The target was the Cupin 2 conserved barrel domain protein from Eubacteriales.

Target sequence: MSIDKWTKVNNELIGENADMFIISSENITVSKFEFRETIDLSTHSHKNEQTTIVVEGEMTIKFGTIEKKMSAGDACIIPANVPHCAKISKVPFKSYDIFHPIREDFTNKIGK

Starting antibody Fv, numbered sequentially along each chain: VH: QVQLVQSGAEVKKPGASVKLSCKASGYKLRRYPMNWVRQAPGQGLEWIGRIDLFFGITSYAQKFQGRATLTADESTSTAYMELSSLRSEDTAVYFCARLLPSLKSDYLDYWGQGTLVTVSS VL: DIQMTQSPSSLSASVGDRVTITCRASQSVVDFLNWYQQKPGKAPKLLIYAADKLQSGVPSRFSGSGSGTDFTLTISSLQPEDFATYYCQQSYILPYTFGQGTKVEIK

All structures here were computed rather than measured, so read every effect on binding as a prediction.

## Variant 1: heavy R30→Y

Heavy R30, in CDR-H1, formed a salt bridge with target E37. With tyrosine in its place, the antibody was more likely to bind, by the model, and became the best design so far. The tyrosine hydrogen-bonded to target N17 and E37 and lay against both, while heavy D52, L53 and F54 gained contacts. A ring with a polar tip may have suited this patch by offering packing and hydrogen bonding together.

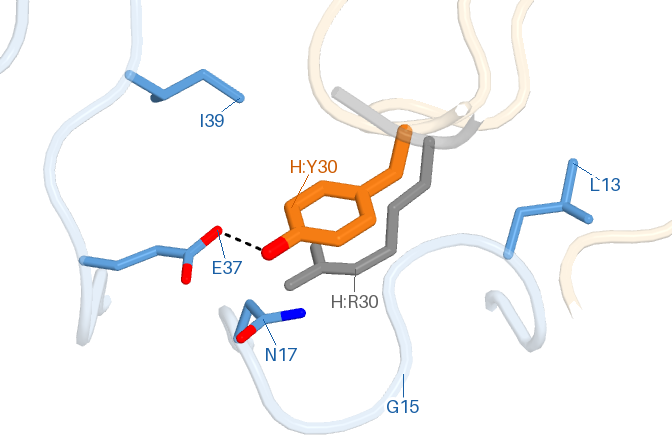
Heavy R30→Y near target N17 and E37, with the old side chain gray, the new one orange and target residues blue. These views use one predicted model apiece and draw its polar contacts as dashes; the discussion ignores those that don't recur across predictions.

## Variant 2: heavy R31→K

Neighboring heavy R31 paired with target E37, hydrogen-bonded to the T38 backbone and rested on I39. Lysine left the predicted likelihood of binding about the same, and arginine stayed. The lysine only grazed target E37 and T38, and heavy Y30 and D52 each lost a contact. These losses did not explain the unchanged outcome.

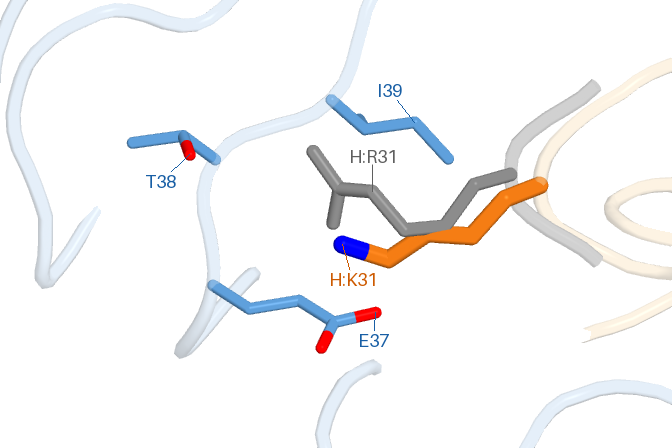
Heavy R31→K beside target E37, T38 and I39.

## Variant 3: heavy D52→S

In CDR-H2, heavy D52 made a hydrogen bond to target S42. The model found the serine variant about as likely to bind, and it was not adopted. Serine held no lasting contact with the target, which suggested that the aspartate's bond brought little net benefit.

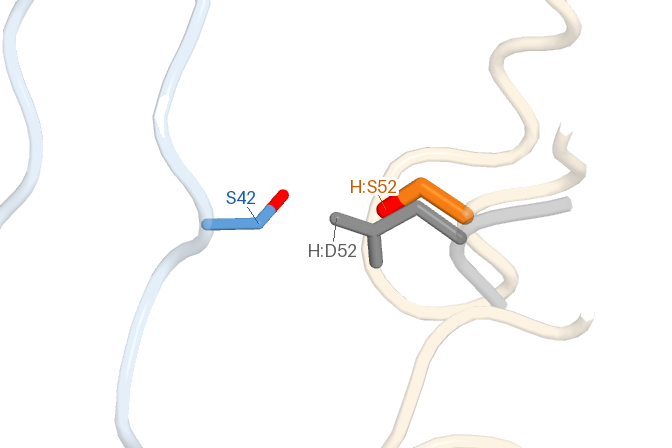
Heavy D52→S beside target S42.

## Variant 4: heavy Y30→R / light K53→S

This pair restored arginine at heavy 30, where tyrosine engaged target N17 and E37, and replaced light K53, a CDR-L2 residue with no stable target contact. Binding became less likely, by the model, and neither change was kept. The arginine lay against target G15 without recovering its salt bridge, light S53 remained unengaged, and heavy R50, L53 and F55 lost contacts. Losing the tyrosine was the probable cause, given variant 1, although the light change was not tested alone.

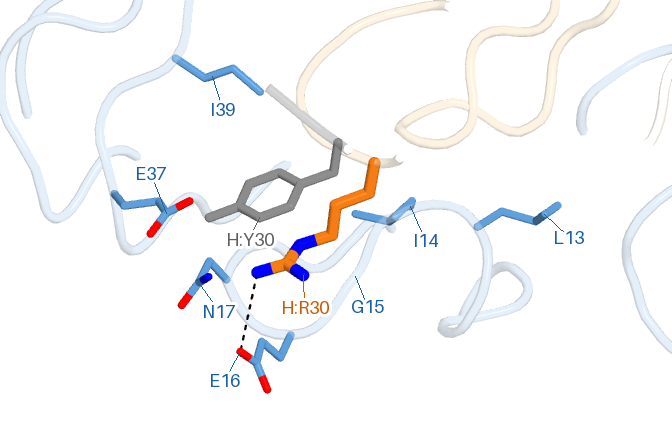
Heavy Y30→R among target residues including G15, N17 and E37.

## Variant 5: heavy D106→L

Heavy D106, in CDR-H3, sat against target S42 and T43 and hydrogen-bonded to both the side chain and backbone of T43. Leucine made the antibody far less likely to bind in the model and was discarded. The complex could not be placed reliably, so no new contacts could be read. Leucine resembles aspartate in shape, but its side chain cannot form hydrogen bonds, a plausible reason for the drop.

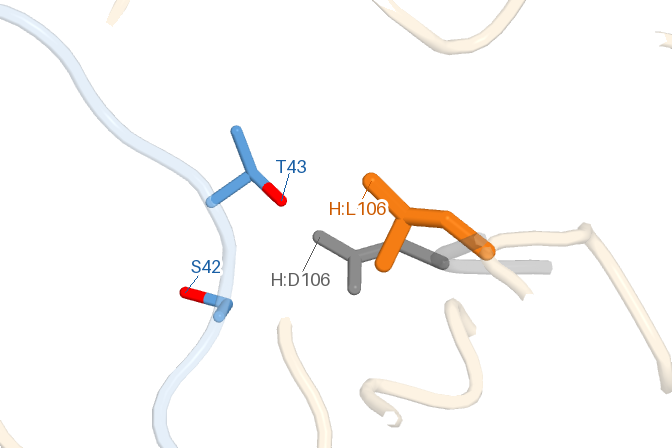
Heavy D106→L with target S42 and T43.

## Variant 6: heavy P101→M

Heavy P101, also in CDR-H3, lay along target D40, L41 and S42. By the model, the methionine variant was less likely to bind, so proline remained. Methionine touched the same residues, but heavy D106 lost its packing against target S42, as did heavy Y30 against target N17. Proline restricts the backbone and may have held the loop in a shape that flexible methionine supported less well.

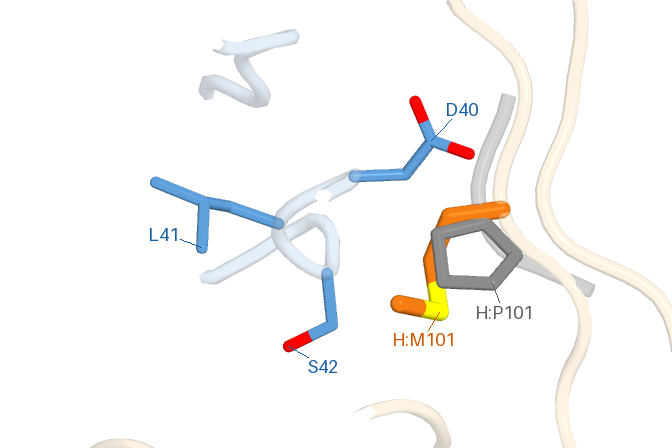
Heavy P101→M alongside target D40, L41 and S42.

## Variant 7: heavy D52→E

This change lengthened heavy D52, the hydrogen-bond partner of target S42, by one methylene group while preserving its charge. The predicted likelihood of binding rose, and glutamate joined heavy Y30 in the best design so far. It too bonded to target S42, while heavy F54 lost its packing against target L41. No added contact explained the gain, though the longer side chain may have reached its partner with less strain.

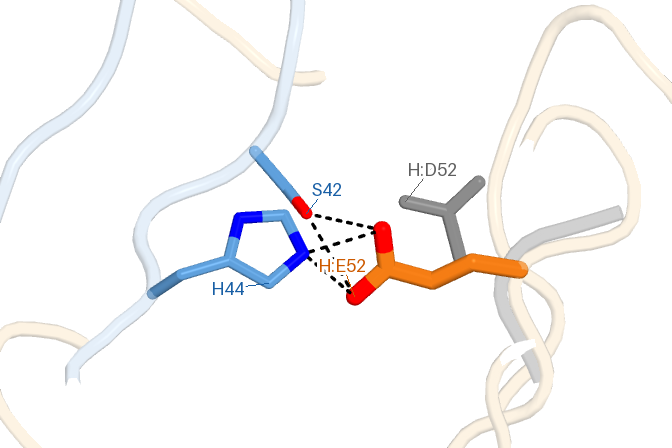
Heavy D52→E near target S42 and H44.

## Variant 8: light S91→A

Light S91, in CDR-L3, only brushed target T43. Removing its hydroxyl made binding neither more nor less likely in the model, and serine was retained. Alanine made the same glancing contact, so the hydroxyl appeared to contribute little.

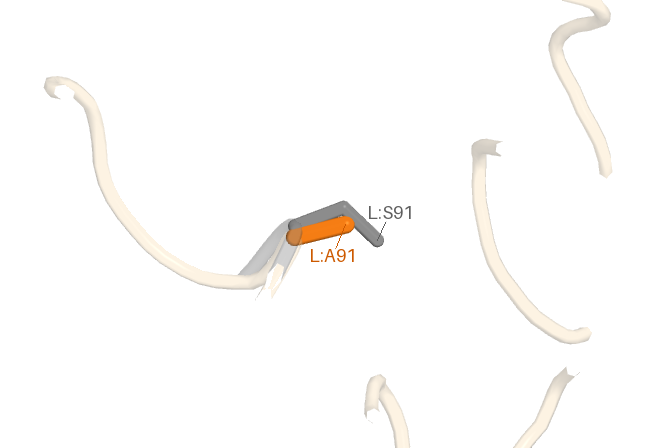
Light S91→A, with no target residue near enough to show.

## Variant 9: heavy E52→L

Leucine replaced the heavy E52 carboxylate that bonded to target S42. The model rated this variant less likely to bind than the best design so far, which kept its glutamate. Leucine found no persistent target contact. Since serine had lost the aspartate's bond without penalty, the advantage seemed to lie in glutamate's particular combination of reach and polarity.

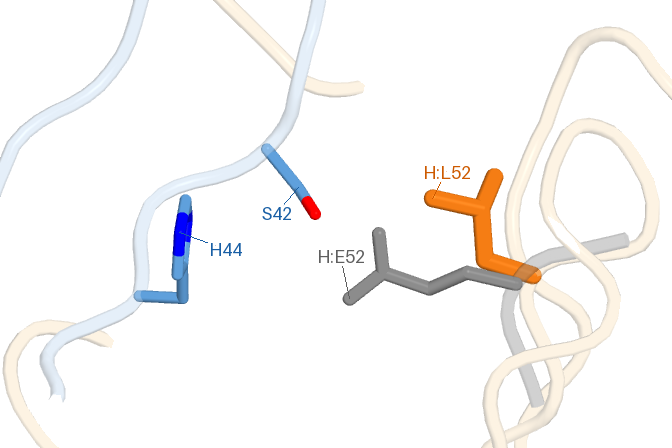
Heavy E52→L near target S42 and H44.

## Variant 10: heavy D106→I

Heavy D106 still rested on target S42 and bonded to the side chain and backbone of T43. With isoleucine there, binding was predicted to be far less likely, and the change was dropped. Isoleucine packed against target T43 but supplied neither hydrogen bond. Together with the leucine result, this suggested that nonpolar contact could not replace a hydrogen-bond acceptor at this site.

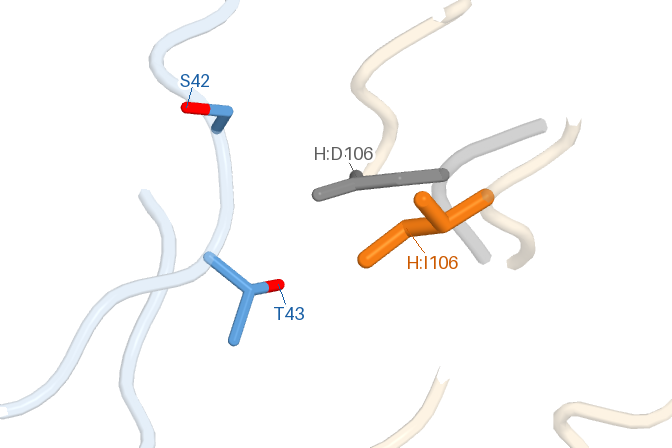
Heavy D106→I with target S42 and T43.

## Variant 11: heavy L103→A

Heavy L103 reached from CDR-H3 onto target T60, C85, A86 and K87, and made a backbone hydrogen bond to target K62. Trimming it to alanine gave a design less likely to bind, by the model, so leucine stayed. Alanine merely skimmed target T60, K62 and C85. Heavy K104 now made a backbone bond to target K62, leaving the lost hydrophobic packing as the likelier cost.

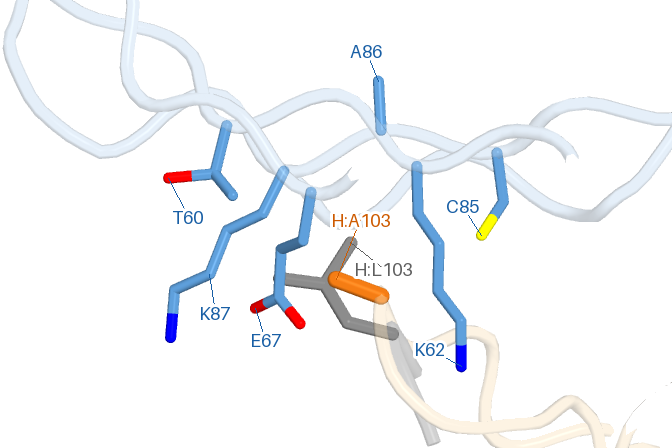
Heavy L103→A facing target T60, K62, C85, A86 and K87.

## Variant 12: heavy L99→P

Heavy L99, at the start of CDR-H3, had only marginal contact with target S42. The proline variant was far less likely to bind in the model and was set aside. Proline made no steady contact, heavy E52 and P101 lost their interactions with target S42, and heavy F55 left target L41, although heavy F54 gained contacts with target N11 and I14. Proline's constrained backbone probably reshaped the loop and disturbed its neighbors.

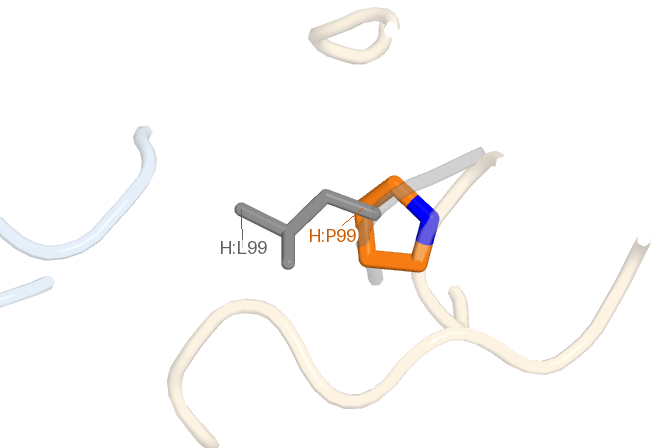
Heavy L99→P, with the old binder overlaid on the new pose and no target residue near enough to show.

## Variant 13: heavy F55→H

In CDR-H2, heavy F55 nestled against target F33, F35 and L41 and made a backbone hydrogen bond to target K109. Histidine made no appreciable difference to the predicted likelihood of binding and was not carried forward. It kept only the target L41 contact, while heavy R31 gained packing against target I39. Contact with the target's two phenylalanines therefore seemed dispensable at this position.

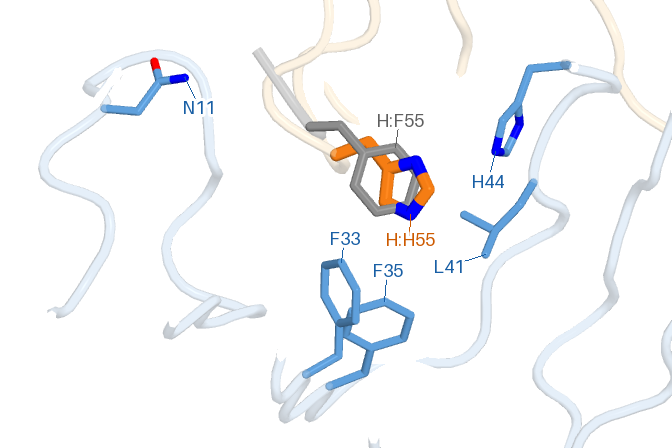
Heavy F55→H near target F33, F35 and L41.

## Variant 14: heavy L53→R / heavy F55→L

Two CDR-H2 residues changed together: heavy L53, which lay on target L13, and heavy F55, which contacted target F33, F35, L41 and K109. The result was more likely to bind, by the model, and became the best design so far. Heavy R53 still touched target L13, and heavy L55 kept only target L41. Heavy E52 added a hydrogen bond to the target S42 backbone, and heavy R31 gained packing against target I39. The loop may have settled more favorably against the target, but neither change was tested alone, so neither could be given the credit.

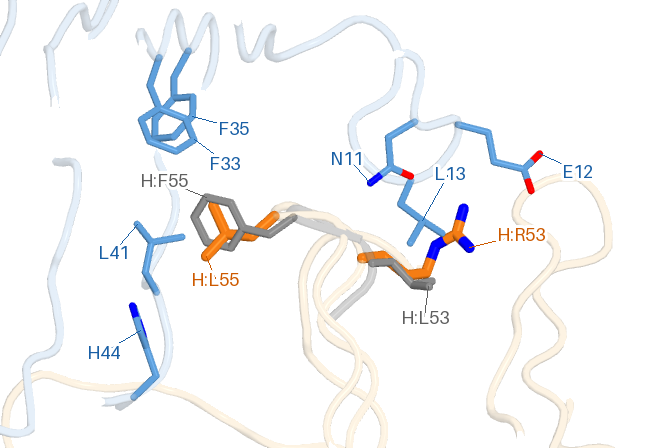
Heavy L53→R / heavy F55→L near target L13, F33, F35 and L41.

## Variant 15: light L94→P

Light L94, in CDR-L3, had no consistent contact with the target. Proline lowered the modeled likelihood of binding and was not kept. It grazed target T43, light F32 shifted from target T43 to K62, and heavy F54 and I57 gained packing against target L41 and H44, respectively. These contacts gave no clear explanation, though an altered loop shape was possible.

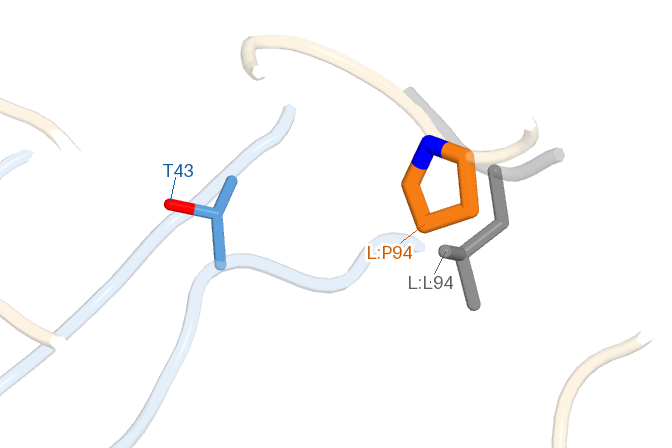
Light L94→P beside target T43.

## Variant 16: heavy K28→R

Heavy K28, in CDR-H1, made no sustained target contact. The arginine variant was about equally likely to bind, by the model, so lysine remained. Arginine formed a salt bridge with target E37, and heavy R53 bonded to the target E12 backbone, but light D31 lost its salt bridge to target K62. The gains and loss may have canceled, or target E37, already engaged by heavy Y30 and R31, may have had little more to offer.

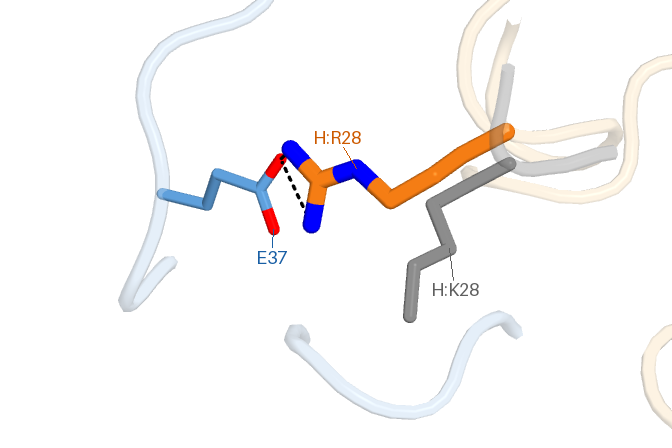
Heavy K28→R beside target E37.

## The final design and what the predictions favored

The best design overall was variant 14, carrying heavy R30→Y / D52→E / L53→R / F55→L with an unchanged light chain. By the model, it was far more likely to bind than the starting antibody, and its interface was predicted with confidence.

Final sequence: VH: QVQLVQSGAEVKKPGASVKLSCKASGYKLYRYPMNWVRQAPGQGLEWIGRIERFLGITSYAQKFQGRATLTADESTSTAYMELSSLRSEDTAVYFCARLLPSLKSDYLDYWGQGTLVTVSS VL: DIQMTQSPSSLSASVGDRVTITCRASQSVVDFLNWYQQKPGKAPKLLIYAADKLQSGVPSRFSGSGSGTDFTLTISSLQPEDFATYYCQQSYILPYTFGQGTKVEIK

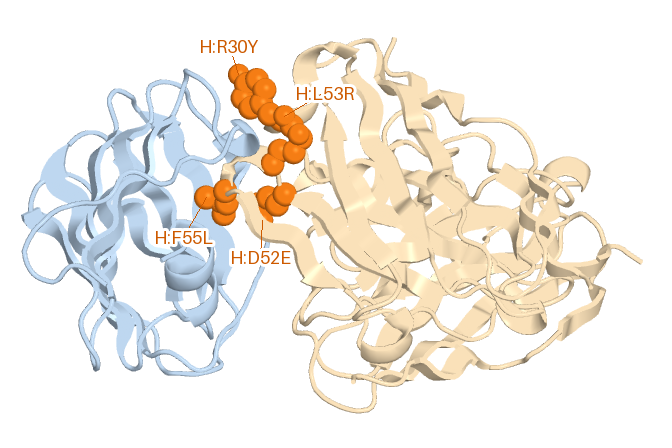
The whole final complex, with the target pale blue, the binder pale orange and side chains that differ from the start as orange spheres.

The predictions favored hydrogen-bonding partners for target S42 and T43, above all aspartate at heavy 106, along with glutamate at heavy 52. Around this polar center they favored tyrosine at heavy 30 against target N17 and E37, proline at heavy 101 along target D40 to S42, and leucine's bulk at heavy 103 against target T60 and C85 to K87. Heavy R53 and L55 were favored as a pair.

Other contacts were present in the final model but never tested by a change. Heavy R50 bonded to target S42 and T43, and heavy F54 covered target A18, F35 and I39. Light D31 paired with target K62, light F32 met target T43, and light Y92 and I93 rested on target P83.

The predictions argued against nonpolar replacements at heavy 52 and 106, shrinking heavy L103, and exchanging heavy P101 for methionine. They also disfavored proline at heavy 99 and light 94, where residues with little direct contact probably helped shape the binding loops.